# Minibinder mutations against a (2Fe-2S)-binding protein

Target, a (2Fe-2S)-binding protein: MTWTKVLAADALTPGGREVVKVGDRKILVLNHQGQLYAVDNSCPHMKLPMKKGKITEDGAIACPFHRSVFDLRTGEVKNWTPFPPVVGKALGMISPEKALPVFPTRVEEGSIWVDA

Starting binder: MKVLAVQFNDEYDNPAAYVLFEQKGKKKLALVAAMLDDDDNIEKLVVRVQGPYLMEDIPKEVRKEALKELLKYEDEMRKKGLDKWLKAIEKYLQ

Predicted structure:
Amino acid sequence: MTWTKVLAADALTPGGREVVKVGDRKILVLNHQGQLYAVDNSCPHMKLPMKKGKITEDGAIACPFHRSVFDLRTGEVKNWTPFPPVVGKALGMISPEKALPVFPTRVEEGSIWVDA
Amino acid sequence: MKVLAVQFNDEYDNPAAYVLFEQKGKKKLALVAAMLDDDDNIEKLVVRVQGPYLMEDIPKEVRKEALKELLKYEDEMRKKGLDKWLKAIEKYLQ
């Protein structure tokens, strides 16, 4: 795990998000209500991008595809593959829950750093 | 491959559809999506199928069949503003 400078601190205002590359990993960095979060841009269900995920007011992100919901602080599953409604339950039954990897962030010398 | 149902991913800004189909007596679900670049242009087309699921190497025939099925929904796709995705699918199948 290594700290990597990824963005200028002022490039990511509240509500903003950017996908950055750290090594071979794509990481979604987002500013929710003034707090920085970094998560794997690869949803653990089918490894599809999290970039367009919707953020809940209680600090979670929903995958755009099967709508798994993950806590932004811990990556723990709050809801697993609820969508599509008729089939989503079946997908959850044969695909075990997996947490979304989250990564520490830090602001130093005007830049955002991620430890991945 | 016998398609049983198609549902579009209407609530998110990433073009995607869910195709429930039957193959060799087993029901399977394909996620058919466009992967977007930083400018929201279509970078590539993606098909993910459950069972053997979470495969990146989907048989080409399954991928083509899923994409062909979406072409039957051309009018609905245009109403949803998915013209670019529709064009990309048509190009891929040529």

All structures and binding effects were predicted computationally; nothing was measured experimentally.

## 1. Q7->W/L31->I/Q50->E

Binder strand residue Q7 grazed target F83, P84 and P85, strand residue L31 lay against target L48, F65 and H66, and loop residue Q50 touched target M46 and L91. The mutant ranked higher and became the running best. W7 rested on target P84 and V87, I31 kept the same partners, and E50 added hydrogen bonds to target H45 and S95. Both nonpolar burial and hydrogen bonding may have helped.

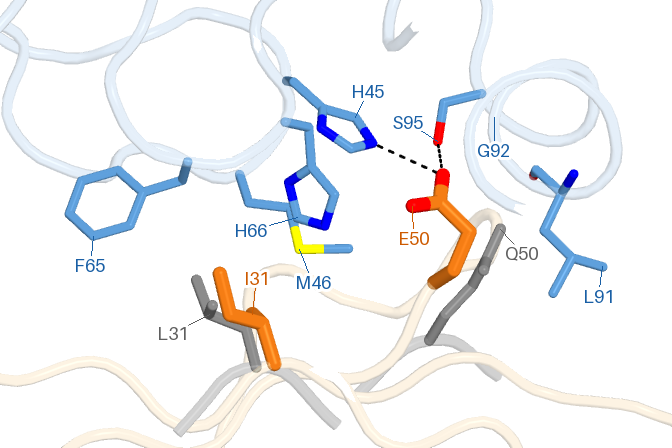
Q50->E and L31->I (old side chains gray, new orange) with target residues in blue, including H45, F65, H66 and S95. The close-ups each come from a single predicted structure, whose polar contacts are dashed; the description keeps to bonds found in a majority of the models.

## 2. K27->V/W85->F

Binder K27, on the third strand, only brushed target L91, and W85, on the second helix, had no lasting target contact. The predicted effect was positive, and both mutations were carried forward. Neither new residue engaged the target, so direct contacts did not explain the gain.

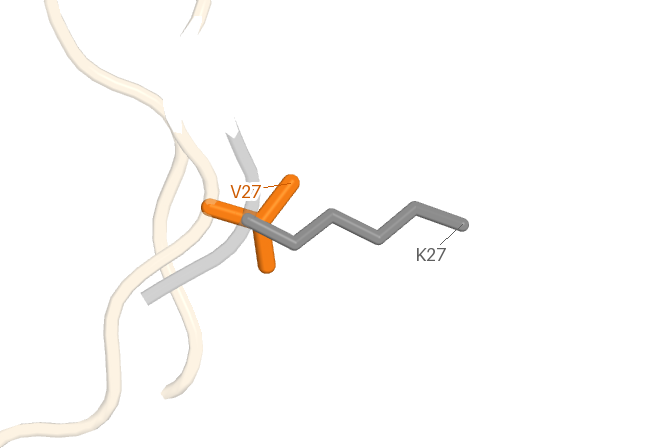
K27->V, with no target residue near enough to show.

## 3. Y12->R/D13->Q

In a binder loop, Y12 covered target G53, K54, P64 and R67, while D13 touched target K52. The mutant ranked far lower and was dropped. Q13 still reached target K52, but R12 found no stable partner. Arginine probably made a poor substitute for an aromatic ring on this positively charged patch.

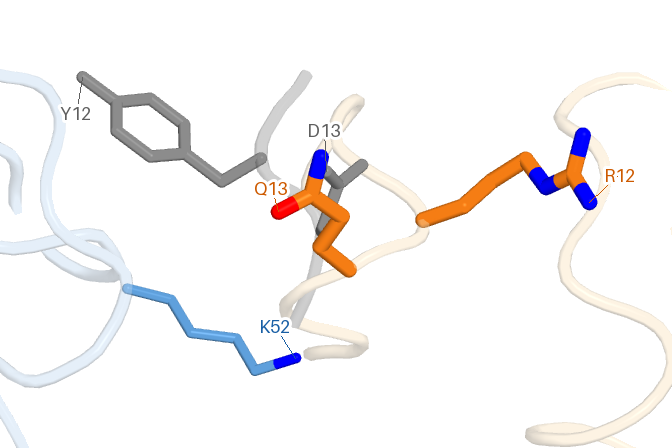
Y12->R/D13->Q near target K52, with the old binder superimposed on the new pose.

## 4. L20->V/R48->P

On the binder's strands, L20 touched target V87, while R48 leaned on target L48 and hydrogen-bonded to the target backbone at M46 and K47. The pair was predicted to be severely damaging and was discarded. The binder could not be placed reliably. Proline cannot donate arginine's hydrogen bonds and may also have distorted the strand, although the smaller V20 could have contributed.

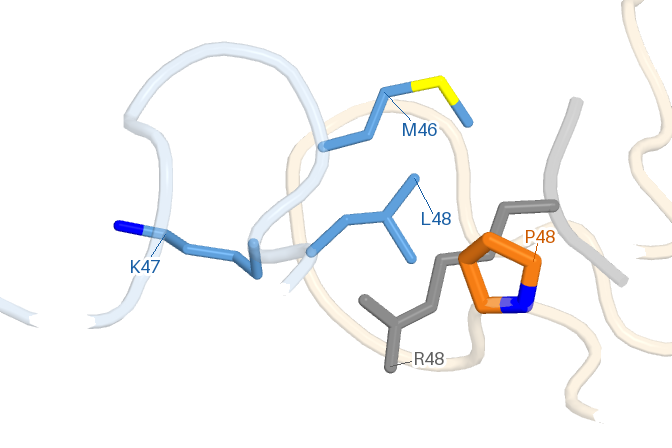
R48->P beside target M46, K47 and L48.

## 5. N9->D/E11->L

Binder N9, on the first strand, hydrogen-bonded to target R67 and the P64 backbone. Loop residue E11 formed a salt bridge with target R67 and a backbone hydrogen bond to target K54. The mutant underperformed in silico and was dropped. D9 now paired with target R67 but lost the P64 bond, while L11 kept its backbone bond and lay against R67. Aspartate lacks asparagine's amide donor, which plausibly mattered here.

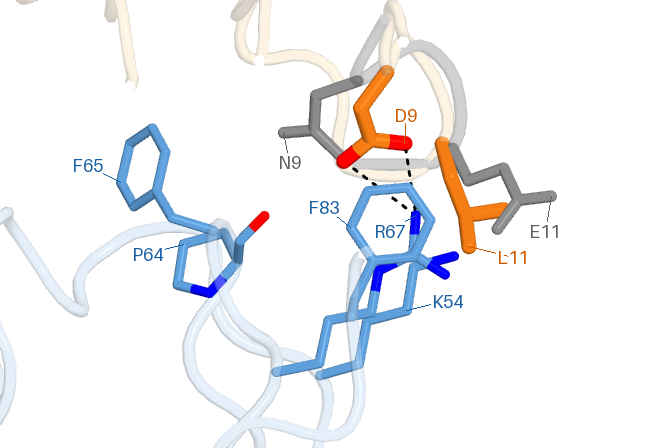
N9->D/E11->L near target K54, P64 and R67.

## 6. N9->D/E50->K

Binder N9 linked target P64 and R67, while E50 hydrogen-bonded to target H45 and touched M46. These mutations were expected to reduce affinity sharply and were not kept. D9 again gained a salt bridge and lost the backbone bond, and K50 touched target H45 without bonding to it. Each position apparently needed its particular donor or acceptor.

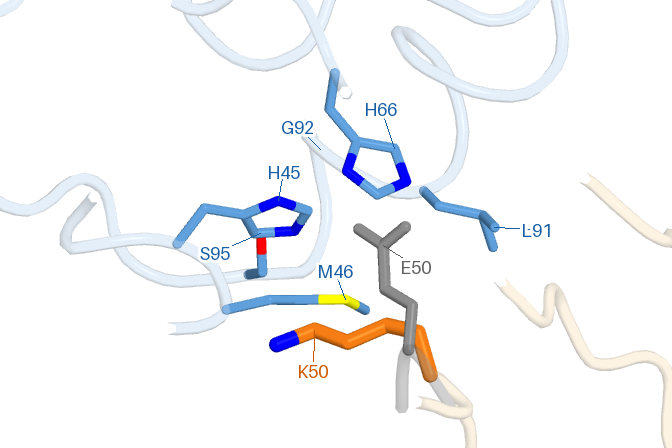
E50->K near target H45, M46 and H66.

## 7. N9->V/L36->E/R48->Y

Binder N9 bonded to target P64 and R67, strand residue L36 touched target K52, and R48 bonded to the target's M46 and K47 backbone. The predicted effect was strongly negative, leaving the running best unchanged. No dependable binding mode emerged. Removing hydrogen-bonding side chains at separate sites was a possible cause.

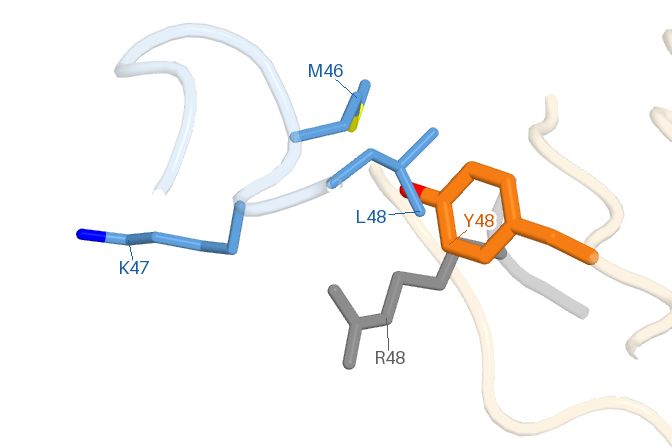
R48->Y beside target M46, K47 and L48.

## 8. W7->E/D13->N

Binder W7 lay across target P84, P85 and V87, and D13 touched target K52. The mutant ranked much lower and was set aside. E7 touched target P84 and hydrogen-bonded to the V86 and V87 backbone, while N13 scarcely reached target K52. Binder Y12 also lost target G53 and P64. The new polar bonds seemingly could not make up for the lost aromatic packing.

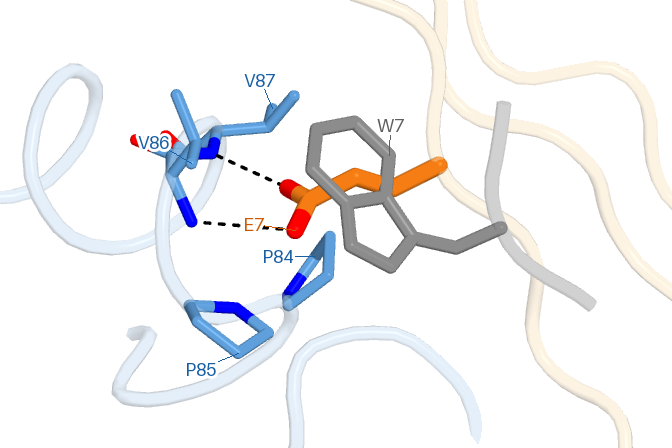
W7->E against target P84, P85, V86 and V87.

## 9. N14->V/V27->K

Binder loop residue N14 touched target K52 and F65, whereas V27 had no persistent partner. The combination was predicted to be advantageous and became the running best. V14 added target P64 to its neighbours, and the restored K27 merely skimmed target L91. Valine's nonpolar fit against the proline and phenylalanine rings was the likelier cause, although it was not tested alone.

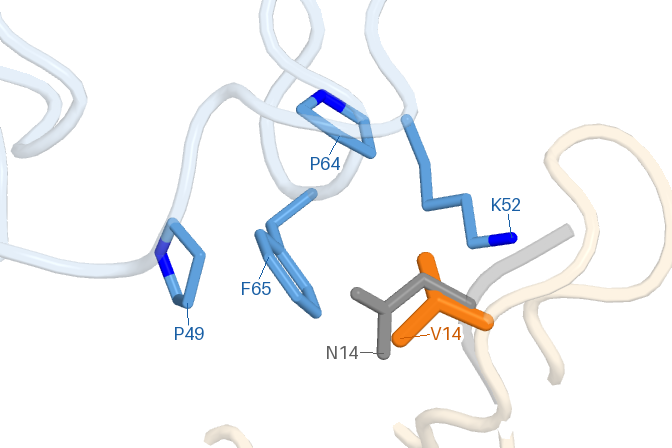
N14->V among target P49, K52, P64 and F65.

## 10. W7->N/Y18->W

Binder W7 covered target P84 and V87. Y18, on the second strand, nestled among target F65, H66, F83 and P84 and hydrogen-bonded to the F65 backbone. The mutant underperformed badly in silico and was dropped. N7 made no lasting contact, and W18 kept the same neighbours but bonded to target H66 instead. Lost hydrophobic cover, the lost backbone bond or both could have been responsible.

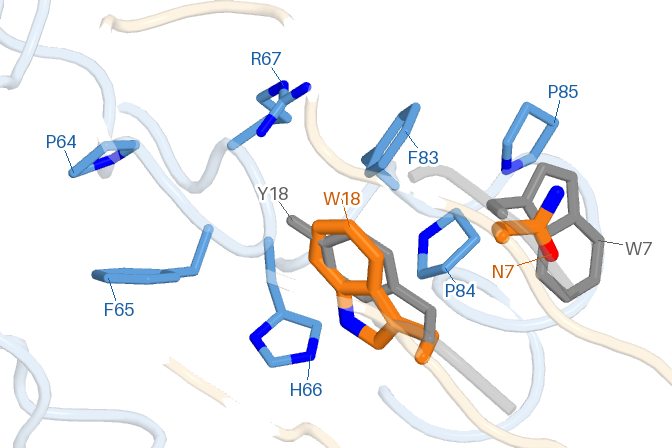
Y18->W and W7->N near target F65, H66, F83 and P84.

## 11. W7->Q/E50->K

Binder W7 rested on target P84 and V87, while E50 bonded to target H45 and touched M46 and L91. The mutant ranked lower and was not retained. Q7 only grazed the target's prolines, and K50 kept just target M46. This supported the value of tryptophan and glutamate here without separating their contributions.

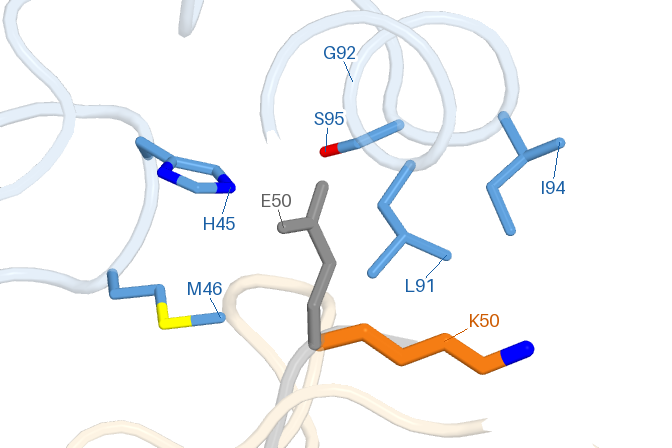
E50->K near target H45, M46, L91 and S95.

## 12. N9->D/R48->P/D83->E

Binder N9 bonded to target P64 and R67, R48 bonded to the target M46 backbone, and helix residue D83 had no regular target contact. The set was predicted to be highly damaging and was discarded. D9 paired with target R67, P48 touched target M46 and L48, and E83 remained unengaged. The hydrogen bonds from positions 9 and 48 to the target backbone were gone, a likely source of the decline.

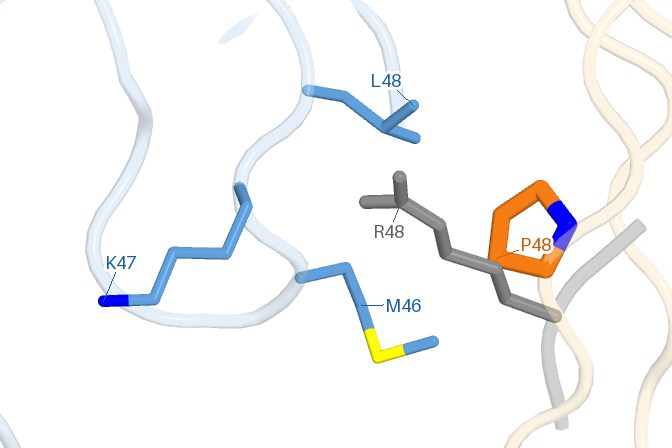
R48->P with target M46, K47 and L48.

## 13. Y18->E/A33->V/M35->I

Binder Y18 sat among target F65, H66, F83 and P84. On the third strand, A33 touched target L48 and F65, and M35 touched target P49. The mutant ranked far below the running best, which stood. The binder shifted: E18 held only target H66, V33 met target M46 and L48, and I35 moved to target F65. A charge probably suited this ring-lined site poorly, and the branched strand residues may have altered the fit.

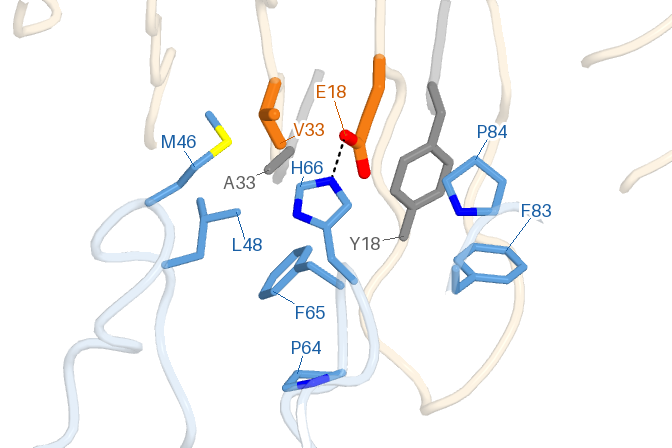
Y18->E and A33->V near target M46, L48, F65 and H66.

## 14. Y12->W/M35->W

Binder Y12 covered target G53, K54, P64 and R67, and M35 touched target P49. The pair was predicted to be tolerated, ranking about level, and was not adopted. Both tryptophans kept those partners, with W12 adding target A62 and W35 adding target L48. The extra packing may have been offset by losses elsewhere, including binder E11's salt bridge to target R67.

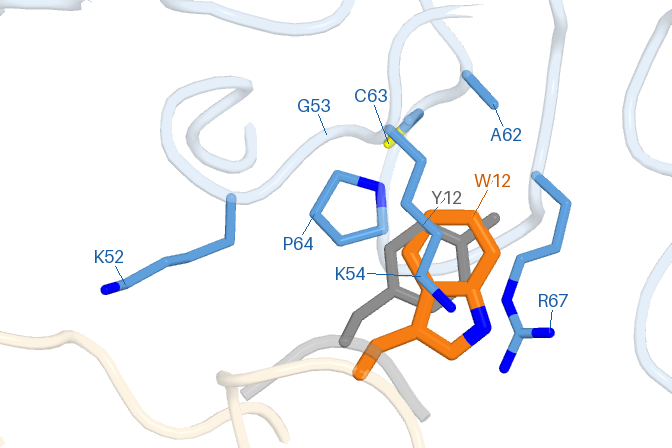
Y12->W against target G53, K54, A62, P64 and R67.

## 15. D13->K/Y18->F/I31->L

Binder D13 hardly reached target K52, Y18 bonded to the target F65 backbone, and I31 touched target L48, F65 and H66. The mutations were expected to reduce affinity greatly and were dropped. K13 remained peripheral, F18 kept its packing without the hydrogen bond, and L31 retained only target F65. Binder E50 also switched its bond from target H45 to H66. The missing tyrosine hydroxyl was a plausible cause, though not an isolated one.

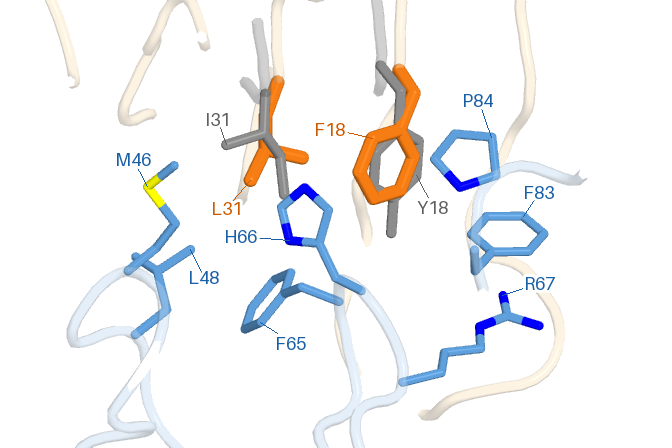
Y18->F and I31->L near target L48, F65, H66 and F83.

## 16. Y12->R/Y18->K/A33->Q

Binder Y12 lay over the target's P64 and R67 patch, Y18 bonded to target F65, and A33 fitted against target L48 and F65. The predicted effect was strongly negative, and the mutant was discarded. Its placement was too uncertain to assign contacts. Exchanging both rings for flexible cations probably removed important packing, and glutamine may have crowded position 33.

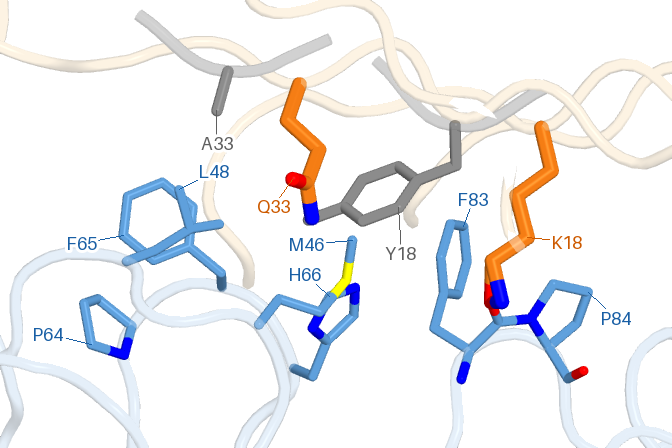
Y18->K and A33->Q near target L48, F65, H66 and F83.

## Final design and what the predictions favored

The best design was mutant 9, which ranked far above the start and carried Q7->W/N14->V/L31->I/Q50->E/W85->F.

Final binder: MKVLAVWFNDEYDVPAAYVLFEQKGKKKLAIVAAMLDDDDNIEKLVVRVEGPYLMEDIPKEVRKEALKELLKYEDEMRKKGLDKFLKAIEKYLQ

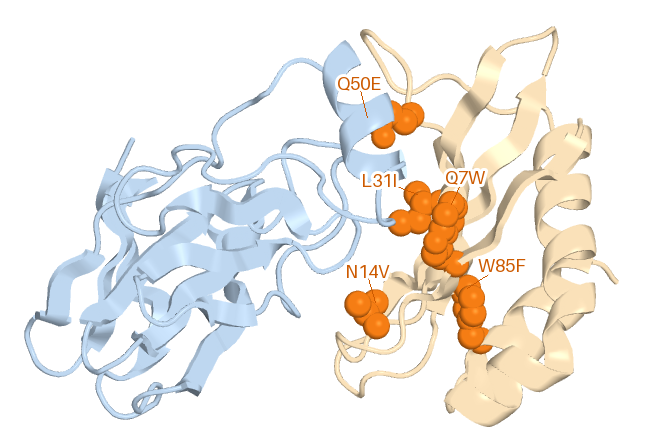
The final complex, with the target pale blue, the binder pale orange and side chains that differ from the start as orange spheres.

The predictions favored nonpolar cover for the target's exposed rings and aliphatic residues: binder W7 on target P84 and V87, tyrosine or tryptophan at binder position 12 over target P64, and compact V14, I31 and A33 around target F65. They also favored hydrogen-bond donors facing the target backbone, with binder N9, Y18 and R48 reaching target P64, F65 and M46 respectively, alongside binder E50 bonding to target H45.

They disfavored polar replacements at binder position 7, arginine at 12, lysine at 50 and every replacement tried at 9, 18 and 48, including conservative ones. Because mutations always came in groups, these preferences for individual positions remained inferences.